# Shaping a minibinder against a bacterial ArsR-type protein

A tryptophan, with its broad, flat indole ring, is the most distinctive residue of this site on a bacterial HTH arsR-type domain-containing protein. Our starting point is a 92-residue minibinder that meets the site mainly through its second and third helices.

Target sequence: MEHGQAVWLPGDETRRWELHAKFFDGLANPTRLKIIEFLLERGEMNVSQITEAVGMSQSQVSNQLACLKWCGYVTSRSEGKFVYYRVTDPRIREIIRLARAVVADNAEHVRSCTRMGQG

Starting binder: LDVADLTDDELAILILREAAKGRSFFHYLNYMSDIVFEVVDATGGDDDDYAALYERLFDRLAPAFRYFFFDSDFDGDDDDTVDRLIRILRRR

Predicted starting complex, target first:
Amino acid sequence: MEHGQAVWLPGDETRRWELHAKFFDGLANPTRLKIIEFLLERGEMNVSQITEAVGMSQSQVSNQLACLKWCGYVTSRSEGKFVYYRVTDPRIREIIRLARAVVADNAEHVRSCTRMGQG
Amino acid sequence: LDVADLTDDELAILILREAAKGRSFFHYLNYMSDIVFEVVDATGGDDDDYAALYERLFDRLAPAFRYFFFDSDFDGDDDDTVDRLIRILRRR
């Protein structure tokens, strides 16, 4: 993919690690993961549908959607007064699938990780 | 001041001035949520009216917030800086 390679300069290894860490930090929130997984499972959803599925307040869901949109994980469109959200990049589905598989195979270790310094 | 009578531009400027005080992205989002709720409640709107107004204001404010949150030299109390951000906002 042309854009992914064009921005990476030789010798900028520390910046690459930081950028990758920011990517995973964007997903490192239970509410944001829940929203993403519903959007991947059900496709495009408006805010009321997301709020009902997640079981949180309208303002909390709207704030998390703003964070996801700011970081590029979701995009939105308006249809009448309804705002619909979808996952921007279909490769997020595979990242989530692989993460779930790793966690499923290593649940005890992952659970213990929070005792060692909070990931 | 009755926020229900304000235009989107006036609401965006109000939110920008408050966000500059906190310098936190979450502080900005929480304040915007409060303003949007107040406007929607005062006009008898529902959850979908909330989402629509929130989205319009977020998209309008995004250019100013990119400038604001990526400028490590920004001082929230600097009136000249806030006025510059308002001018960026009004180019829309």

Every structure and every effect on binding described here comes from computation, not experiment. Each step makes substitutions in the binder and compares the result with the running best.

## The strand residues and the target helix

Step 1 changes glutamate 55 to isoleucine, and predicted affinity falls. Binder Glu55 forms a salt bridge with target Lys69, hydrogen bonds to target Ser76 and Tyr85, and lies against target Val83. The variant has no reliable pose, plausibly because a hydrocarbon side chain cannot satisfy those polar partners.

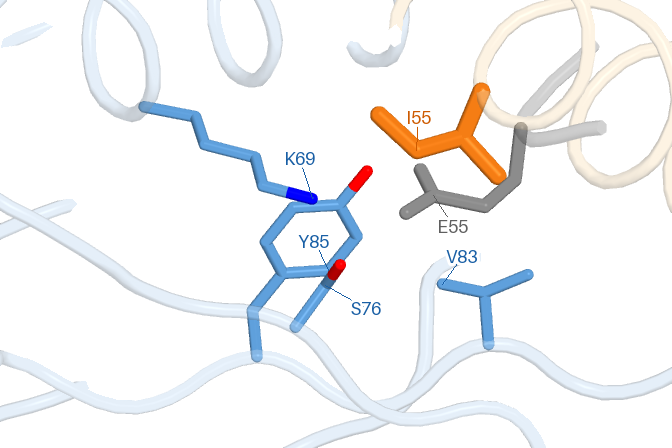
Glutamate 55 to isoleucine beside target Lys69, Ser76, Val83 and Tyr85, with the old side chain gray, the new one orange and target residues blue. Here and below, any dashes link polar atoms that lie close in one sampled model; the text goes by what most predictions agree on, which may be fewer bonds.

Step 2 combines phenylalanine 26 to tyrosine with phenylalanine 65 to asparagine, which is expected to reduce affinity. The original rings rest on target Cys67 and Trp70, respectively. Both replacements are more polar, but the model cannot place the variant with confidence, and neither can be singled out.

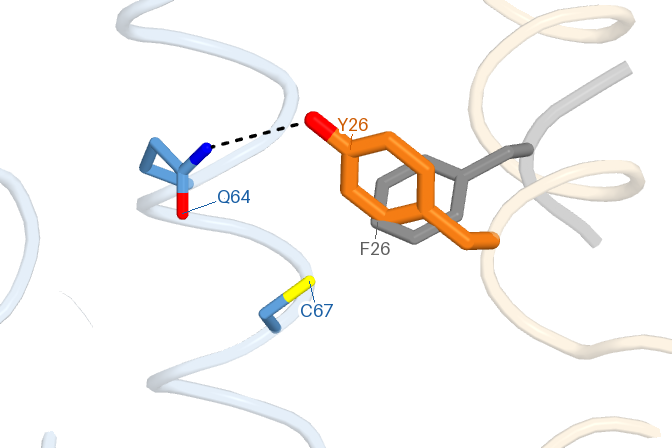
Phenylalanine 26 to tyrosine near target Gln64 and Cys67.

In step 3, leucine 29 to phenylalanine lowers predicted affinity sharply. Binder Leu29 fits against target Asn63 and Ala66. No convincing pose emerges with the ring, which may be too bulky for this space.

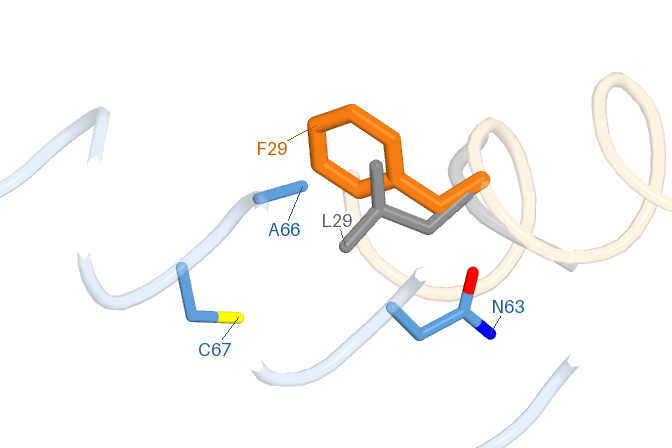
Leucine 29 to phenylalanine, overlaid on the earlier pose, with target Asn63, Ala66 and Cys67.

Step 4 changes phenylalanine 26 to methionine. Predicted affinity rises, and this becomes the running best. The ring lay against target Cys67, whereas methionine only brushes Cys67 and Gln64. The contacts do not explain the gain, though a flexible chain may be easier to accommodate.

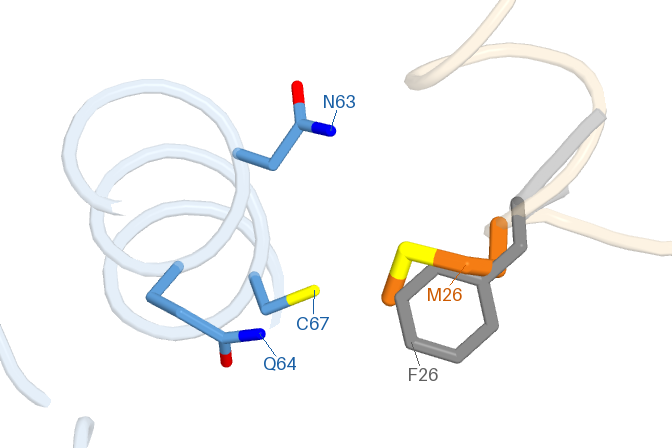
Phenylalanine 26 to methionine near target Asn63, Gln64 and Cys67.

## Along the binder's third helix

Step 5 pairs tyrosine 54 to leucine with glutamate 55 to glutamine, for a large drop in predicted affinity. Binder Tyr54 covers target Ser62 and Ala66 and hydrogen bonds to target Asn63. Leucine has no hydroxyl, and glutamine has no charge to pair with target Lys69. Either loss could matter, and the resulting pose is uncertain.

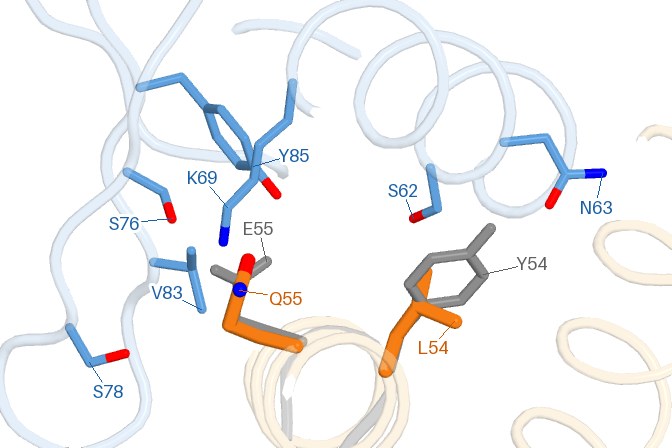
Tyrosine 54 to leucine and glutamate 55 to glutamine, overlaid on the earlier pose, with target Ser62, Asn63, Lys69, Ser76 and Tyr85.

Tyrosine 50 to arginine, in step 6, is expected to reduce affinity greatly. The binder's ring lies across target Gln58 and Ser59, while the arginine variant finds no dependable placement. A flexible, charged chain is probably a poor substitute for that flat surface.

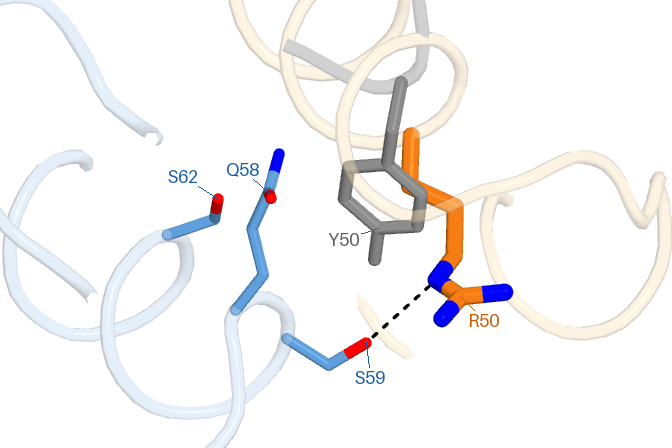
Tyrosine 50 to arginine beside target Gln58, Ser59 and Ser62.

Step 7 makes two substitutions, tyrosine 50 to phenylalanine and glutamate 55 to aspartate. Together they are expected to enhance affinity, and both are carried forward. Binder Phe50 still covers target Gln58 and Ser59, so that contact needs no hydroxyl. The shorter Asp55 keeps all of glutamate's partners, and binder Phe69 gains contact with target Trp70. The benefit cannot be assigned to either substitution alone.

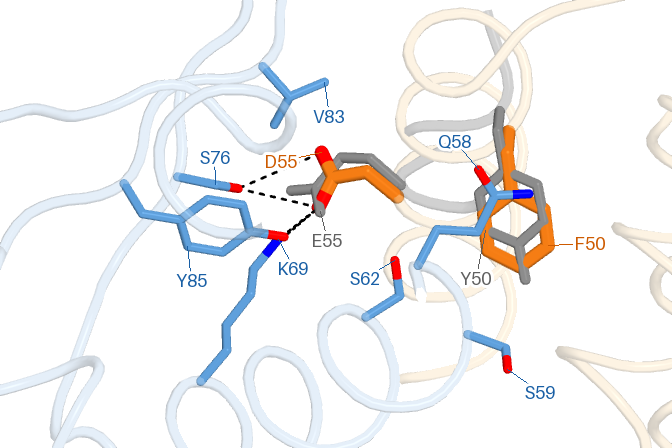
Tyrosine 50 to phenylalanine and glutamate 55 to aspartate, with target Gln58, Ser59, Lys69, Ser76 and Tyr85.

In step 8, alanine 52 to leucine and alanine 62 to asparagine raise predicted affinity, and the pair joins the running best. Binder Ala52 only grazes target Lys81 and Val83, and Ala62 hardly reaches target Trp70. Now Leu52 sits against Val83 and Asn62 against Trp70. The larger side chains seem to fill spare room, although their separate shares are unknown.

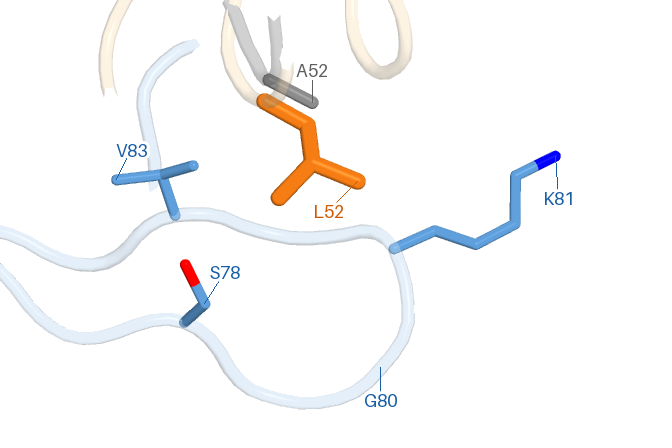
Alanine 52 to leucine near target Ser78, Gly80, Lys81 and Val83.

## Polar contacts and the tryptophan's surroundings

With serine 33 to tyrosine and aspartate 59 to tyrosine in step 9, predicted affinity falls steeply. Binder Ser33 hydrogen bonds to target Asn63, and binder Asp59 forms a second salt bridge with target Lys69. The variant has no trustworthy pose, perhaps reflecting crowding, lost charge or both.

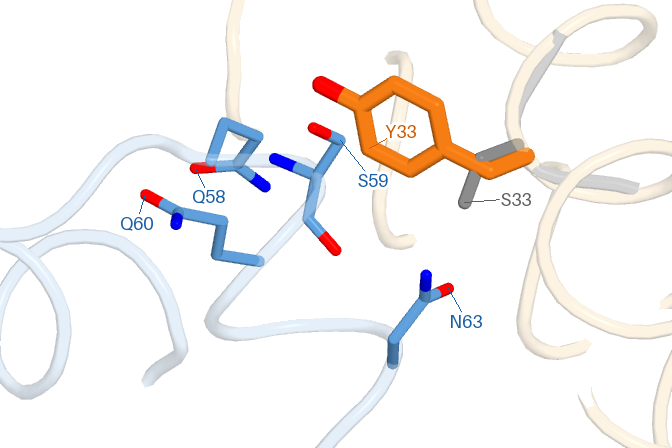
Serine 33 to tyrosine, overlaid on the earlier pose, near target Gln58, Ser59, Gln60 and Asn63.

Step 10, phenylalanine 25 to leucine, is expected to reduce affinity. Binder Phe25 spans target Cys67 and Trp70, but leucine reaches only Trp70, and binder Asn62 loses its contact with that residue. The full ring appears necessary to bridge the two.

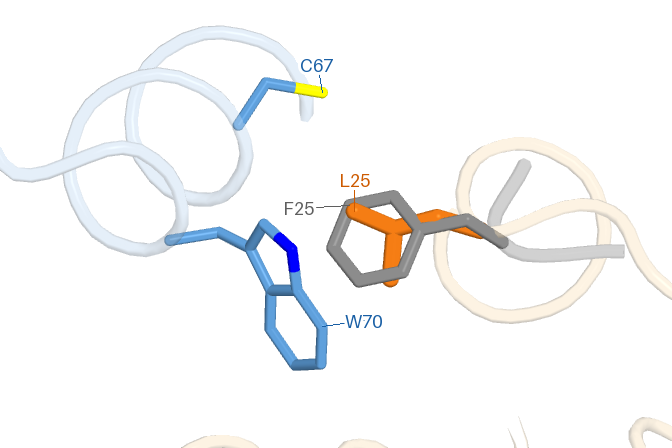
Phenylalanine 25 to leucine beside target Cys67 and Trp70.

Step 11 combines aspartate 55 to glutamate with arginine 66 to tyrosine, and predicted affinity drops a long way. Binder Glu55 keeps aspartate's partners. In the running best, binder Arg66 lies on target Trp70 and hydrogen bonds to its backbone, whereas tyrosine scarcely meets it. Binder Ser33 gains contact with target Ser59. Losing arginine is the more visible change, but the longer acid may also contribute.

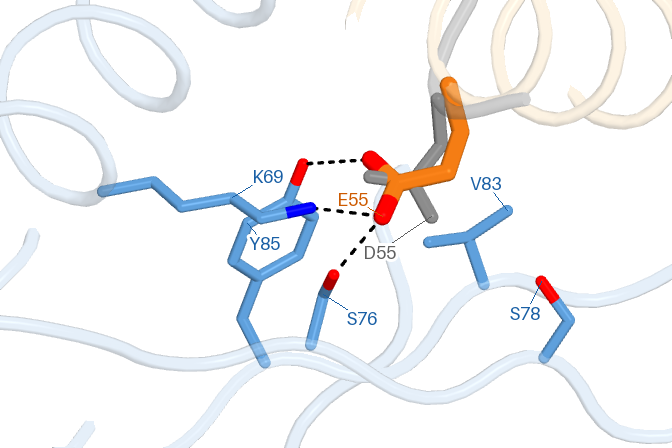
Aspartate 55 to glutamate among target Lys69, Ser76, Ser78, Val83 and Tyr85.

In step 12, phenylalanine 25 to leucine returns alongside methionine 26 to threonine. Predicted affinity falls. Neither new residue holds a consistent contact with the target, so both lose touch with target Cys67 and position 25 also leaves target Trp70. Leucine was unfavorable on its own, so threonine's effect is unclear.

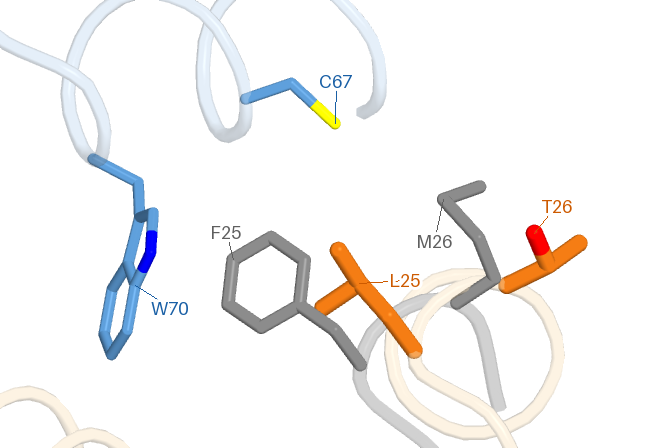
Phenylalanine 25 to leucine and methionine 26 to threonine near target Cys67 and Trp70.

Phenylalanine 58 to leucine and phenylalanine 65 to leucine make up step 13, which lowers predicted affinity. Binder Phe58 touches target Ala66, Lys69 and Trp70, while leucine retains only Ala66. Binder Leu65 stays on Trp70, but binder Asn62 slips off it. Thinner coverage of the indole is a likely cause.

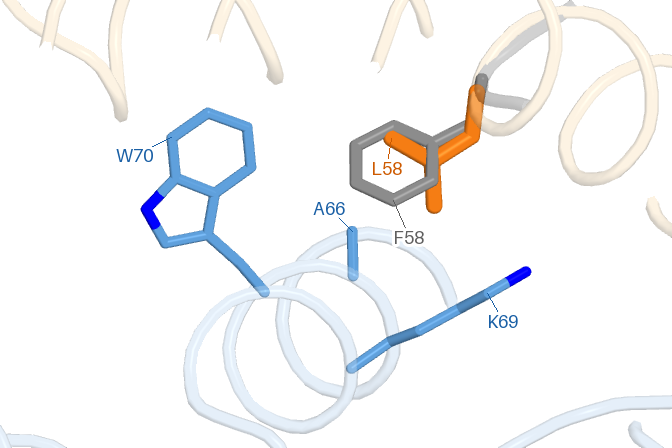
Phenylalanine 58 to leucine beside target Ala66, Lys69 and Trp70.

## From target Gln58 across to Trp70

Step 14 introduces alanine 51 to glutamine and aspartate 59 to glutamate, a pairing expected to reduce affinity substantially. Binder Gln51 keeps alanine's contact with target Val47, adds target Val83, and hydrogen bonds to target Gln58, Ser62 and Tyr85. Binder Glu59 preserves the salt bridge to target Lys69. These contacts do not account for the loss, though burying a polar amide can cost more than its hydrogen bonds repay.

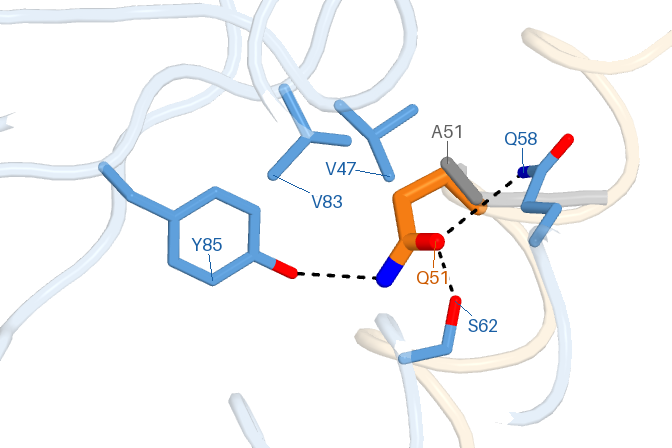
Alanine 51 to glutamine among target Val47, Gln58, Ser62, Val83 and Tyr85.

For step 15, phenylalanine 50 to arginine and phenylalanine 70 to isoleucine bring predicted affinity down. Binder Arg50 leaves target Ser59 and only skims target Gln58, while binder Ile70 retains little of the ring's contact with target Trp70. Binder Asp47 also loses its backbone hydrogen bond to Gln58, although binder Leu52 gains contact with target Lys81. This agrees with step 6, but either substitution may contribute.

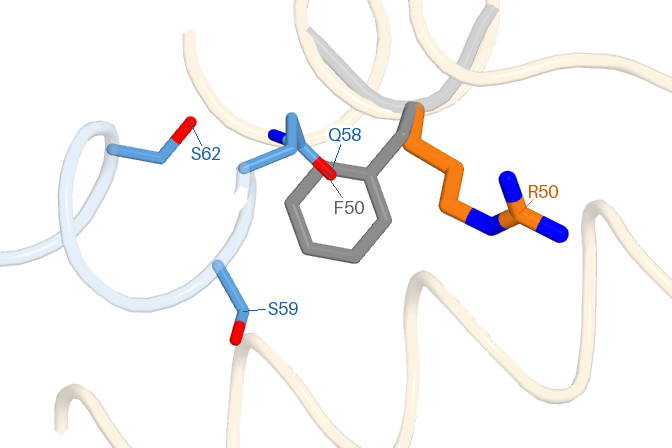
Phenylalanine 50 to arginine near target Gln58, Ser59 and Ser62.

Step 16 changes phenylalanine 25 to isoleucine and phenylalanine 69 to isoleucine, with a large fall in predicted affinity. Both positions still touch target Trp70, but position 25 loses target Cys67, and binder Arg66 loses its hydrogen bond to the Trp70 backbone. Branched chains probably fit this region less well than flat rings.

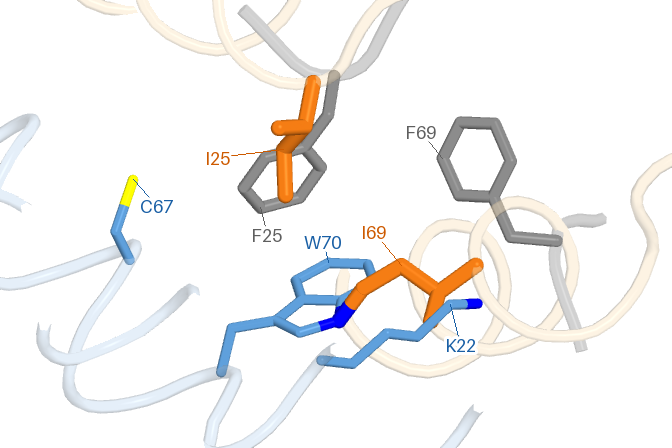
Phenylalanine 25 to isoleucine and phenylalanine 69 to isoleucine, with target Lys22, Cys67 and Trp70.

Asparagine 30 to histidine, in step 17, is expected to reduce affinity. Binder Asn30 hydrogen bonds to target Asn63, which histidine only grazes, while binder Met26 settles onto target Cys67. The imidazole presumably cannot reproduce the amide's bonding geometry.

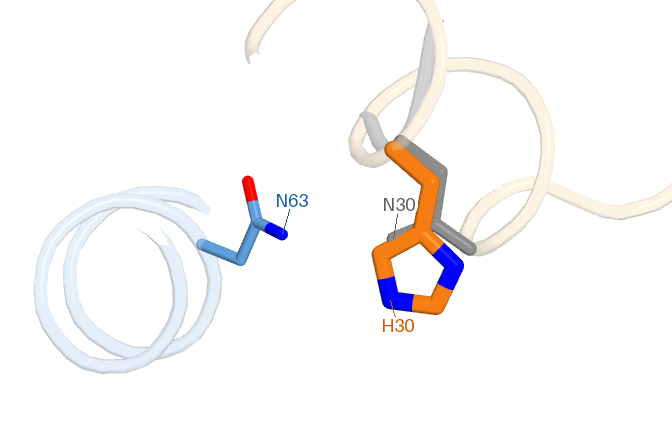
Asparagine 30 to histidine beside target Asn63.

Step 18 couples aspartate 55 to glutamate with arginine 66 to leucine, and predicted affinity falls sharply. Binder Glu55 again preserves its partners. Binder Leu66 rests on target Trp70, but its side chain cannot hydrogen bond, and binder Asn62 loses contact there. Elsewhere, binder Tyr54 gains a hydrogen bond to the backbone of target Ser62, and binder Phe70 reaches target Lys22. As in step 11, the effects of losing arginine and lengthening the acid cannot be separated.

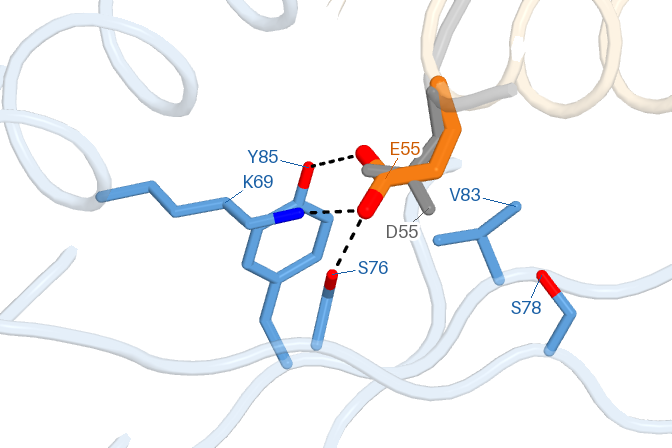
Aspartate 55 to glutamate with target Lys69, Ser76, Ser78, Val83 and Tyr85.

## The whole interface

The best design overall comes from step 8 and carries Met26, Phe50, Leu52, Asp55 and Asn62. Its interface is confidently modelled, and its predicted affinity is far above that of the starting binder.

Final binder: LDVADLTDDELAILILREAAKGRSFMHYLNYMSDIVFEVVDATGGDDDDFALLYDRLFDRLNPAFRYFFFDSDFDGDDDDTVDRLIRILRRR

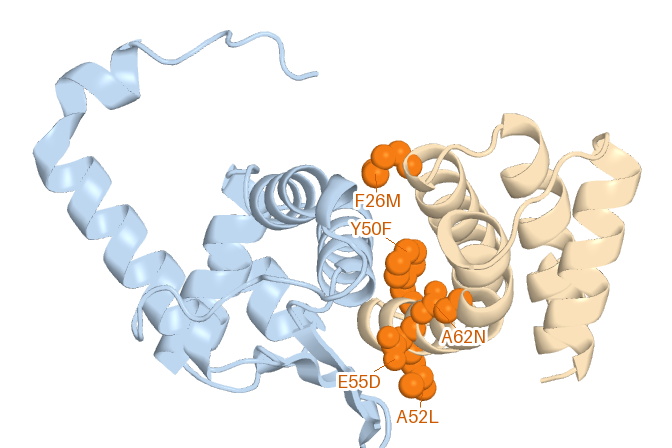
The final complex, with the target pale blue, the binder pale orange and side chains that differ from the start as orange spheres.

The predictions favor an aromatic cluster around target Trp70, made of binder Phe25, Phe58, Phe65, Phe69 and Phe70 and joined by Asn62 and Arg66. The ring at position 25, which also reaches target Cys67, has the most direct support, since the others were changed only in pairs.

They also favor acids at binder positions 55 and 59 facing target Lys69, with aspartate at both in the best design. Target Asn63 is served by hydrogen bonds from binder Asn30, Ser33 and Tyr54. Position 50 prefers an aromatic ring over target Gln58 and Ser59, while methionine suits position 26 and leucine suits position 29 and, probably, position 52.

The changes to avoid, on these predictions, are trading the rings for branched aliphatic chains, removing the charge at position 55, and introducing phenylalanine at 29, histidine at 30 or arginine at 50. Enlarging the small residues at 33 and 51 also looks risky, though each was tried only with a second substitution.